The target is the PTS system N,N'-diacetylchitobiose-specific EIIB component.

Target sequence: MKKILLCCSAGMSTSMLVKKMQQAAESKGIECKIDALSVNAFEEAIQEYDVCLLGPQVRFQLEELRKTADEYGKNIAAISPQAYGMMKGDEVLQQALDLIN

Starting nanobody (VHH), numbered sequentially along the chain: QVQLVESGGGLVQPGGSLRLSCAASGRNSRLYNFLLHAWFRQAPGQGLEAVATIFEDGGETYYADSVKGRFTISRDNSKNTLYLQMNSLRAEDTAVYYCAANSFGAISFDYWGQGTLVTVSS

Predicted starting complex, target first:
């Protein structure tokens, strides 16, 4: 099972983006867990996930958080602005999957 | 609390134009206080489709392929209002159009208007 972490500036638990990513995973037959957490939870959470994507509002923290992700052998990236703004859950899912392994 | 109210919908012939407005009001409702705003639409029997987005910092815009070159998202901070200019309208543009805002605290859009109906028909 693939485990994908999304981080934003606050702990929003439900979102249209997460739902669209889940729908895309189901349609592709991919078993994955997708959670959205506050960036403040990143250091505790990243060990339990395979990859992290950052929302645009915390993109400026990418290189700092990458240092922590690298300690656990995990990849991290900022969500594509087009995919994020246009709610392209399939594209965001694929961005995350491409960073696993 | 932020409230979004759409207006400007109606019946228009193919090839025509409409401008939709989305007035924001309430505590902390200034457009600049958000990460981005968007227009979505829902045609009969279909899911929600993102039509256009504007990031408040820097004003970057993105469009669905189906509307590129025909639709323009914009804002007027002095009127606290988001706009969607729709030109060269087609029958497939018939939908309820919603404005939405993504606050800095949210991973996705957390404020929505009630919607305004646009019907494109001869």
């Amino acid at each position: 099972m693939k485990k994908i972490l999304l981080c934003c500036s606050a702990g929003m638990s439900t979102s249209m983006l997460v739902k669209k990513m889940q729908q895309a995973a189901e349609s592709k037959g991919i078993e994955c867990k997708i959670d959205a957490l506050s960036v403040n939870a990143f250091e505790e959470a990243i060990q339990e996930y395979d990859v992290c994507l950052l929302g645009p509002q915390v993109r400026f923290q990418l290189e700092e958080l990458r240092k922590t992700a690298d300690e656990y052998g995990k990849n991290i990236a900022a969500i594509s602005p087009q995919a994020y703004g246009m709610m392209k859950g399939d594209e965001v899912l694929q961005q995350a999957l491409d960073l696993i392994n | 609390q932020v409230q979004l109210v759409e207006s400007g919908g109606g019946l228009v012939q193919p090839g025509g134009s409409l401008r939709l407005s989305c007035a924001a009001s309430g505590r902390n409702s200034r457009l600049y206080n958000f990460l981005l705003h968007a227009w979505f639409r829902q045609a009969p029997g279909q899911g929600l489709e993102a039509v256009a987005t504007i990031f408040e910092d820097g004003g970057e815009t993105y469009y669905a392929d189906s509307v590129k070159g025909r639709f323009t998202i914009s804002r007027d901070n002095s009127k606290n209002t988001l706009y969607l200019q729709m030109n060269s309208l087609r029958a497939e543009d018939t939908a309820v159009y919603y404005c939405a805002a993504n606050s800095f605290g949210a991973i996705s859009f957390d404020y929505w208007g009630q919607g305004t109906l646009v019907t494109v028909s001869s």

All structures and binding effects here are computed predictions, not measurements.

## Round 1: F55E+F104S

With the starting design as the baseline, predicted affinity for the target decreases sharply following F55E+F104S. In the baseline, F55 in CDR2 rests against target P56, P81 and G85, while F104 in CDR3 hydrogen-bonds through its backbone to target S9 and Q57.

The variant cannot be placed reliably on the target. A charged glutamate is probably a poor partner for two prolines and a glycine, although this round cannot separate the two edits. Neither is kept.

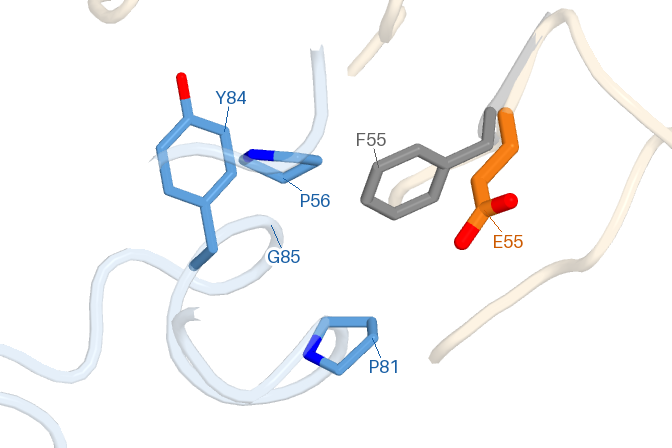
F55E, with the variant laid onto the baseline pose, showing the old side chain in gray, the new one in orange and target P56, P81, Y84 and G85 in blue. Each close-up shows one of several predicted models, with close polar atoms joined by dashes; only those that persist from model to model count as bonds in the text.

## Round 2: F109I

When F109I is introduced into the baseline, predicted binding holds steady. F109 in CDR3 lies against target M87, and isoleucine preserves that contact. Elsewhere, binder T53 gains a hydrogen bond to the backbone of target G85 and loses contact with target M86.

A sizeable aliphatic side chain apparently serves the methionine about as well as an aromatic ring. With no clear gain, the baseline keeps F109.

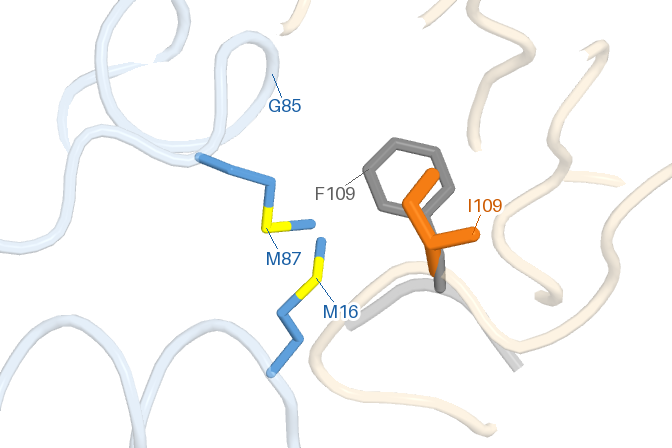
F109I beside target M16, G85 and M87.

## Round 3: T53G+Y62F

Built from the baseline, the T53G+Y62F variant is predicted to be by far the weaker binder. Both positions are in CDR2, where T53 contacts target G85 and M86, and Y62 covers target P81, Q82 and M86.

No dependable bound structure emerges for the variant. Glycine removes a side chain and loosens the backbone, while phenylalanine removes a hydroxyl. Either change, or both, could unsettle this face of the binder, and the pair is dropped.

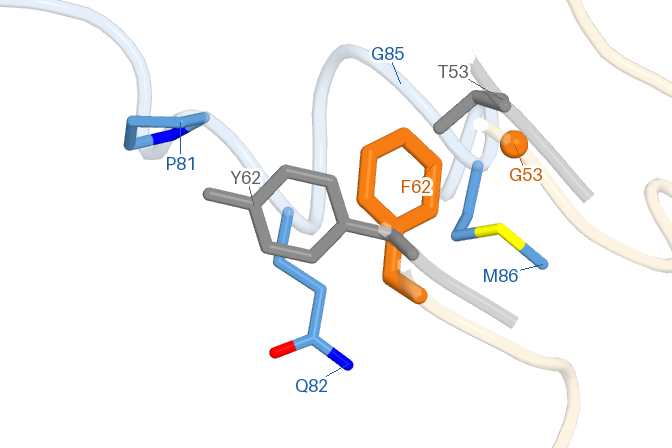
T53G+Y62F with target P81, Q82, G85 and M86.

## Round 4: Y62T

With Y62T, interaction with the target is expected to be strongly disfavoured relative to the baseline. The tyrosine spans three helical target residues, P81, Q82 and M86, whereas the variant's placement is uncertain.

Threonine retains a hydroxyl but has neither the reach nor the broad face of the ring, which suggests that this position works through packing area. Y62 stays.

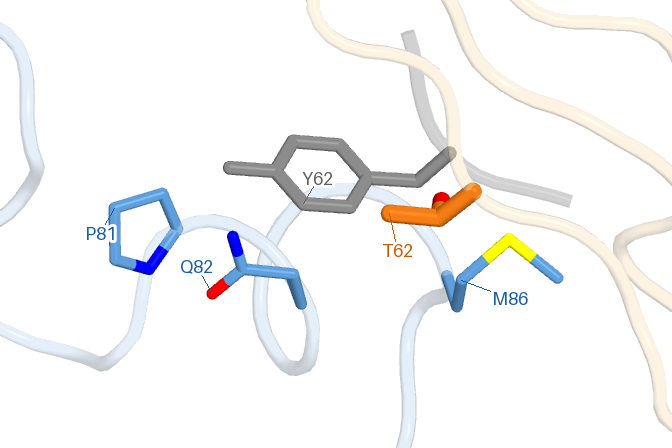
Y62T with target P81, Q82 and M86.

## Round 5: F104N

The F104N edit does not appreciably alter the baseline's predicted affinity. The backbone hydrogen bonds from F104 to target S9 and Q57 give way to a glancing contact with Q57, and binder L35 loses target P56. Meanwhile, binder G105 forms a backbone-to-backbone hydrogen bond with target A10.

The loop seems to trade one attachment for another, with little need for the phenyl ring. The edit is not carried forward.

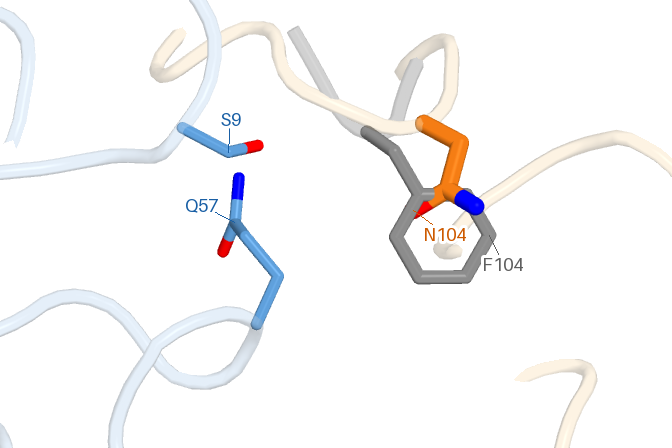
F104N near target S9 and Q57.

## Round 6: I107L

Following I107L, modelled affinity is maintained at the baseline level. I107 in CDR3 nestles among target L6, C8, S15 and A36. Leucine keeps the first three and exchanges A36 for Y84, while its backbone hydrogen bond moves from target Y84 to S15. Binder F104 loses both backbone bonds, and framework residue F40 loses target M87.

This largely nonpolar pocket appears to accept either isomer. The baseline is unchanged.

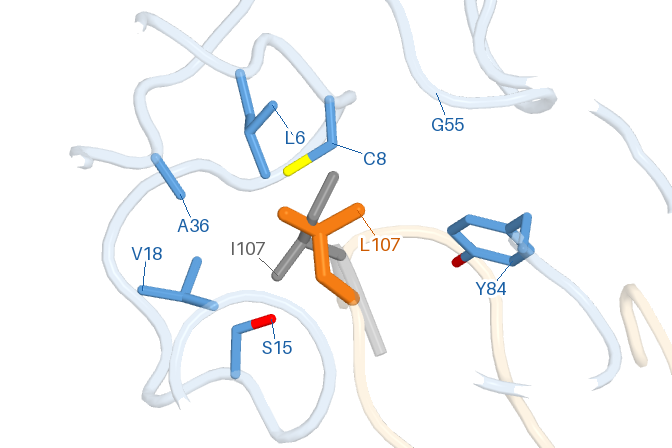
I107L among target L6, C8, S15, A36 and Y84.

## Round 7: S108F

When S108F is introduced into the baseline, predicted binding declines. The small S108 in CDR3 sits against target S15, and with phenylalanine there the complex has no well-defined arrangement.

Crowding is a plausible cause, since a bulky ring next to binder I107 could keep the loop from seating in the pocket. The edit is discarded.

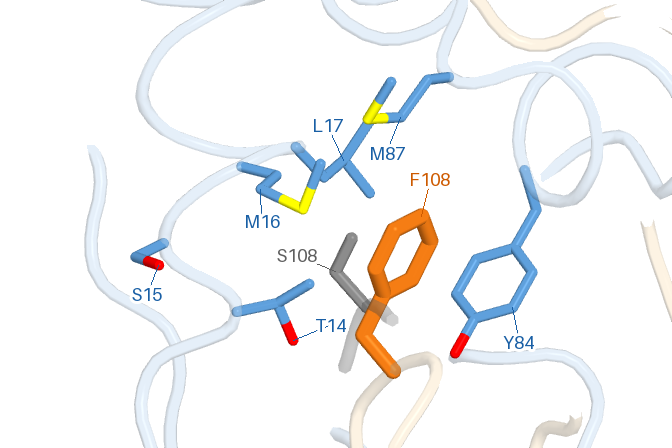
S108F with target T14, S15, M16, L17, Y84 and M87.

## Round 8: F109N

The F109N variant is modelled as a weaker binder than the baseline. The original ring contacts target M87, but the variant is too uncertainly positioned for new contacts to be assigned.

Asparagine is shorter and polar, and a methionine side chain offers its amide little to replace hydrogen bonds with water. Given that isoleucine is tolerated, the likely requirement is hydrophobic bulk. F109 remains.

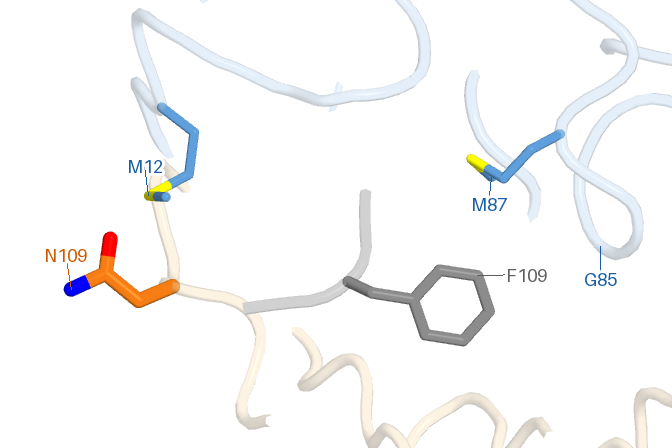
F109N, with the variant laid onto the baseline pose, near target M12, G85 and M87.

## Round 9: F109V

Under F109V, interaction with the target is predicted to be disfavoured compared with the baseline. Valine loses target M87 and finds no lasting replacement. Binder L35 also loses target P56, and binder F104 loses its backbone bonds to target S9 and Q57.

Valine is just one carbon smaller than isoleucine, so being nonpolar seems insufficient unless the side chain also reaches the methionine. The edit is not kept.

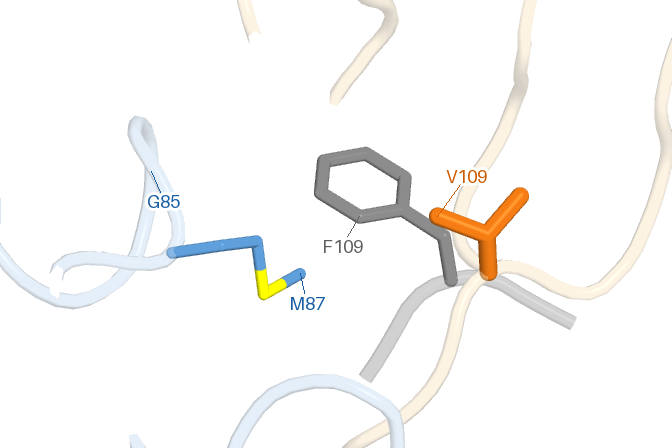
F109V with target G85 and M87.

## Round 10: L36W

Relative to the baseline, computed affinity falls steeply following L36W. L36 in CDR1 leans on target Y84, and the tryptophan variant yields no trustworthy binding geometry.

Binder L35, N102 and I107 also gather around that tyrosine, so a large indole may disturb several interactions at once. The baseline retains leucine.

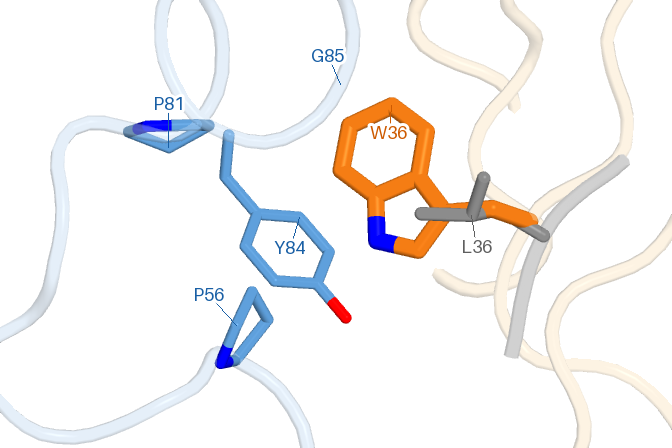
L36W with target P56, P81, Y84 and G85.

## Round 11: N102T

When N102T enters the baseline, modelled binding declines. N102 in CDR3 forms a hydrogen bond with target Y84; how the variant would sit on the target is unclear.

Threonine can also form hydrogen bonds, but it is shorter and branches close to the backbone. Its hydroxyl may be unable to reach where the amide does. N102 is retained.

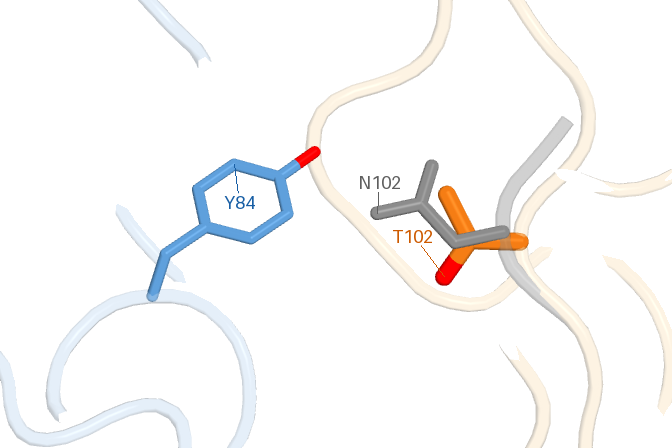
N102T with target Y84.

## Round 12: F55Y+I107M

Built from the baseline, the F55Y+I107M variant is predicted to be the stronger binder. Y55 keeps the ring's contacts with target P56, P81 and G85 and adds hydrogen bonds to the backbones of P81 and G85. M107 lies against target C8 and Y84, giving up isoleucine's other contacts and its backbone bond. The bond to target S9 passes from binder F104 to G105, F104 loses its bond to target Q57, and binder F40 loses target M87.

A hydroxyl that reaches backbone groups while the ring stays packed is an attractive explanation, but neither edit is tested alone. Both enter the new baseline.

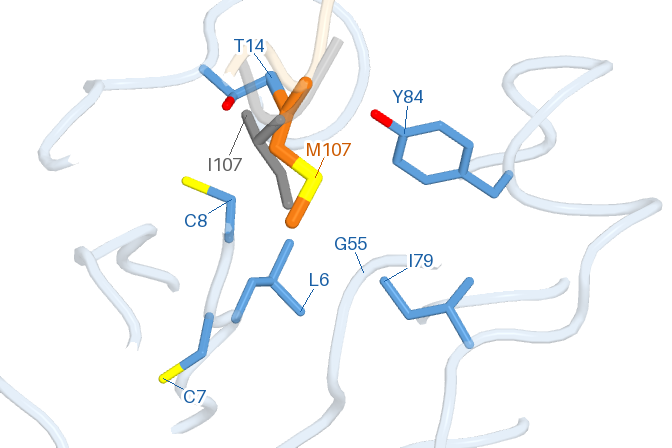
I107M among target L6, C7, C8, T14, G55, I79 and Y84.

## Round 13: S108G

With S108G, interaction with the target is expected to be favoured over the new baseline. There, S108 only grazes target T14, S15, M16 and M87, whereas G108 makes a backbone hydrogen bond to target Y84. Binder L36 gains contact with target G85, as does binder N102 with target Y84, and the bond to target S9 returns from binder G105 to F104.

Glycine needs little room and allows unusual backbone angles, which may let the loop settle closer. That reading also fits the decline with phenylalanine in round 7. S108G joins the baseline.

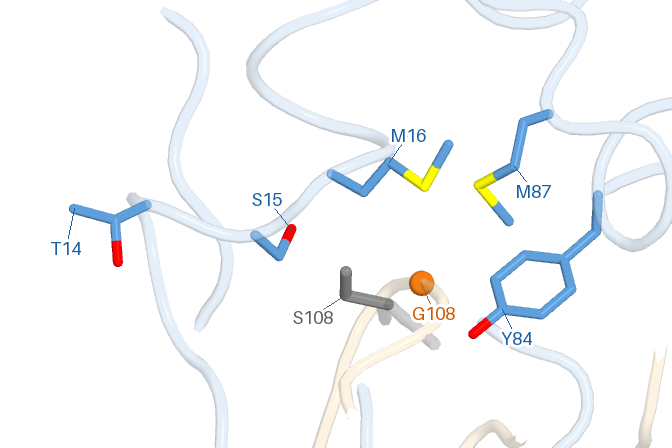
S108G with target T14, S15, M16, Y84 and M87.

## Round 14: L36S+F104Q

The L36S+F104Q edits leave the baseline's predicted affinity essentially unaltered. Serine gives up leucine's contacts with target Y84 and G85, while Q104 preserves the backbone bonds to target S9 and Q57 without packing against Q57. Binder Y55 gains packing against target Y84 as binder N102 loses it.

Position 104 seems to work mainly through its backbone, and position 36 may tolerate shrinking better than enlargement, though the edits could offset each other. Neither is adopted.

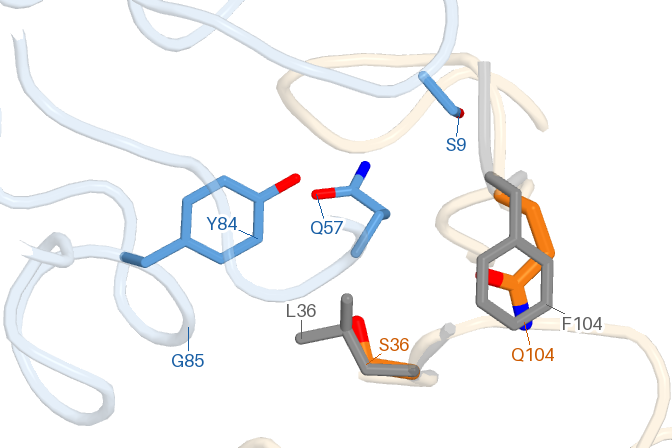
L36S+F104Q with target S9, Q57, Y84 and G85.

## Round 15: S103L+F109A

Against the baseline, predicted affinity decreases greatly following S103L+F109A. In CDR3, S103 only brushes target Q57, while F109 contacts target M16 and M87. Neither replacement holds a steady contact, and the binder shifts on the target. Its F40 reaches target M87, but its L36 loses target G85 and its N102 lets go of target Y84.

Losing bulk at 109 fits the earlier valine result, although S103L may contribute too. Both edits are dropped.

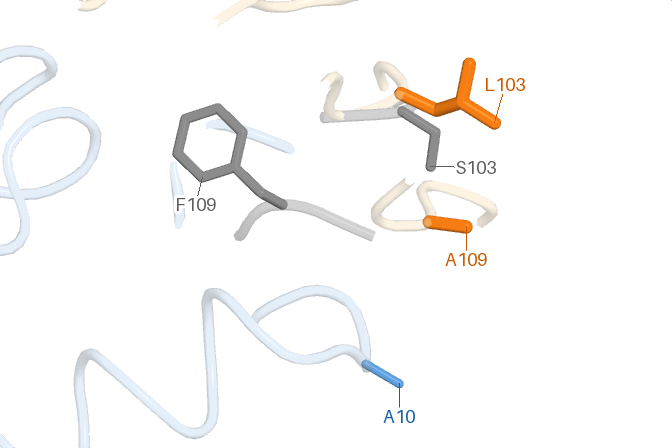
S103L+F109A, with the baseline binder laid onto the new pose and target A10 drawn.

## Round 16: L35Y

When L35Y is introduced into the baseline, computed binding declines. Tyrosine keeps this CDR1 position's contacts with target P56, Q57 and Y84 and adds a hydrogen bond to the Q57 backbone. Binder G105 also gains a backbone bond with target A10. However, binder Y55 loses target P56, binder N102 loses its packing against target Y84, and binder F104 loses its bond to target S9.

The larger ring may displace its neighbours at a cost that the new bonds do not repay. L35 stays.

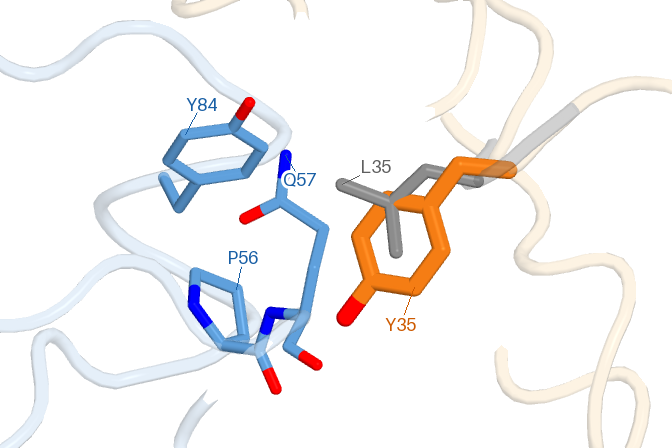
L35Y with target P56, Q57 and Y84.

## Round 17: G105D

The G105D variant is predicted to bind more strongly than the baseline. G105 in CDR3 skims target C8, A10, G11 and M12, and aspartate makes similarly faint contact with target S9 and A10. Elsewhere, binder L36 loses target Y84.

These contacts do not explain the gain. Replacing glycine might restrict the loop to a useful shape, but that is conjecture. G105D is carried forward.

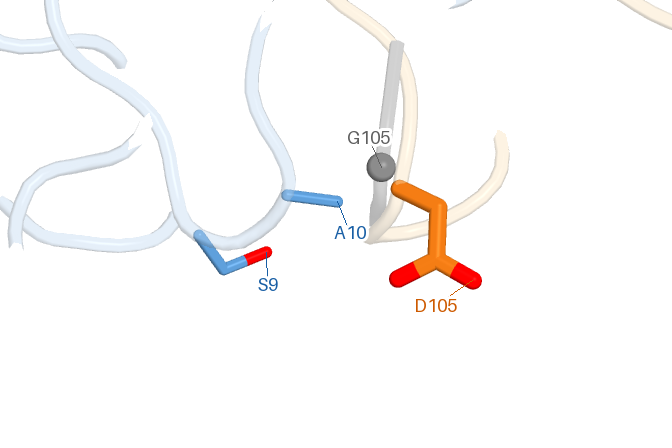
G105D near target S9 and A10.

## Round 18: M107F

Under M107F, interaction with the target is expected to be disfavoured relative to the baseline. M107 now contacts target L6, C8, G55 and Y84, with backbone-to-backbone hydrogen bonds to target M16 and L17. Phenylalanine keeps all of these, adds target C7, L17 and A36, and makes a backbone bond to target S15. Binder L36 also regains target Y84.

The added contacts do not account for the decline. A rigid ring may strain a pocket that accommodates isoleucine, leucine and methionine. M107 is kept.

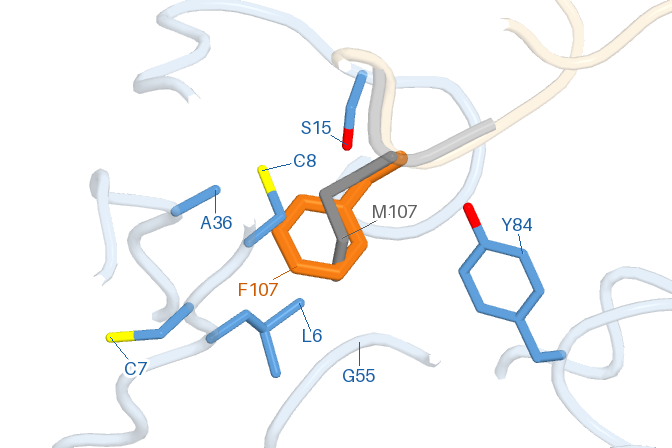
M107F among target L6, C7, C8, S15, A36, G55 and Y84.

## The resulting design

The best design is the baseline set in round 17, carrying F55Y+G105D+I107M+S108G. Its predicted binding is far better than that of the starting nanobody.

Final sequence: QVQLVESGGGLVQPGGSLRLSCAASGRNSRLYNFLLHAWFRQAPGQGLEAVATIYEDGGETYYADSVKGRFTISRDNSKNTLYLQMNSLRAEDTAVYYCAANSFDAMGFDYWGQGTLVTVSS

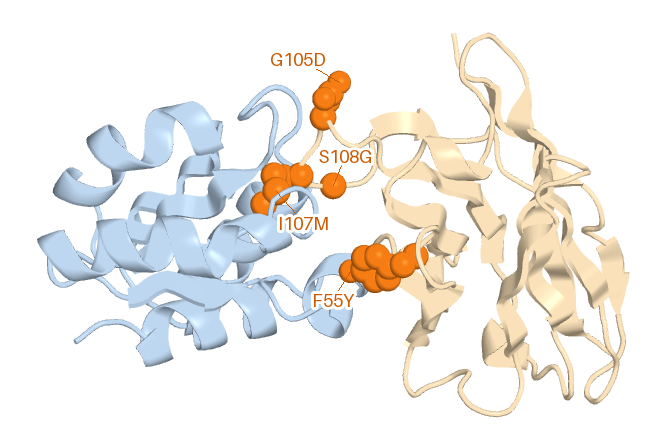
The whole final complex, with the target in pale blue, the binder in pale orange and the side chains that differ from the start as orange spheres.

## What this target wants

The predictions favour a binder that seats CDR3 in the pocket formed by target L6, C8, G55 and Y84. That calls for an aliphatic side chain at binder position 107, methionine in the best design, followed by glycine at 108. Binder position 109 needs enough hydrophobic reach for target M87, as phenylalanine or isoleucine provides. Binder N102 supplies a hydrogen bond to target Y84, position 104 accepts polar replacements, and aspartate is preferred to glycine at 105 for reasons that remain unclear.

Along the target helix from P81 to M86, the predictions favour aromatic rings at binder positions 55 and 62, with Y55 also bonding to the target backbone. Binder L35 and T53 pack nearby, and the unedited framework residues F40, A50 and W112 cover target M16 and M86.

The changes to avoid are aromatic bulk at binder positions 35, 36, 107 and 108, small or polar residues at 109, and threonine at 62 or 102. Glutamate at 55 and glycine at 53 are also suspect, though each appears only alongside another edit. Throughout, predicted binding seems to depend more on how well a side chain fits than on how many contacts it adds.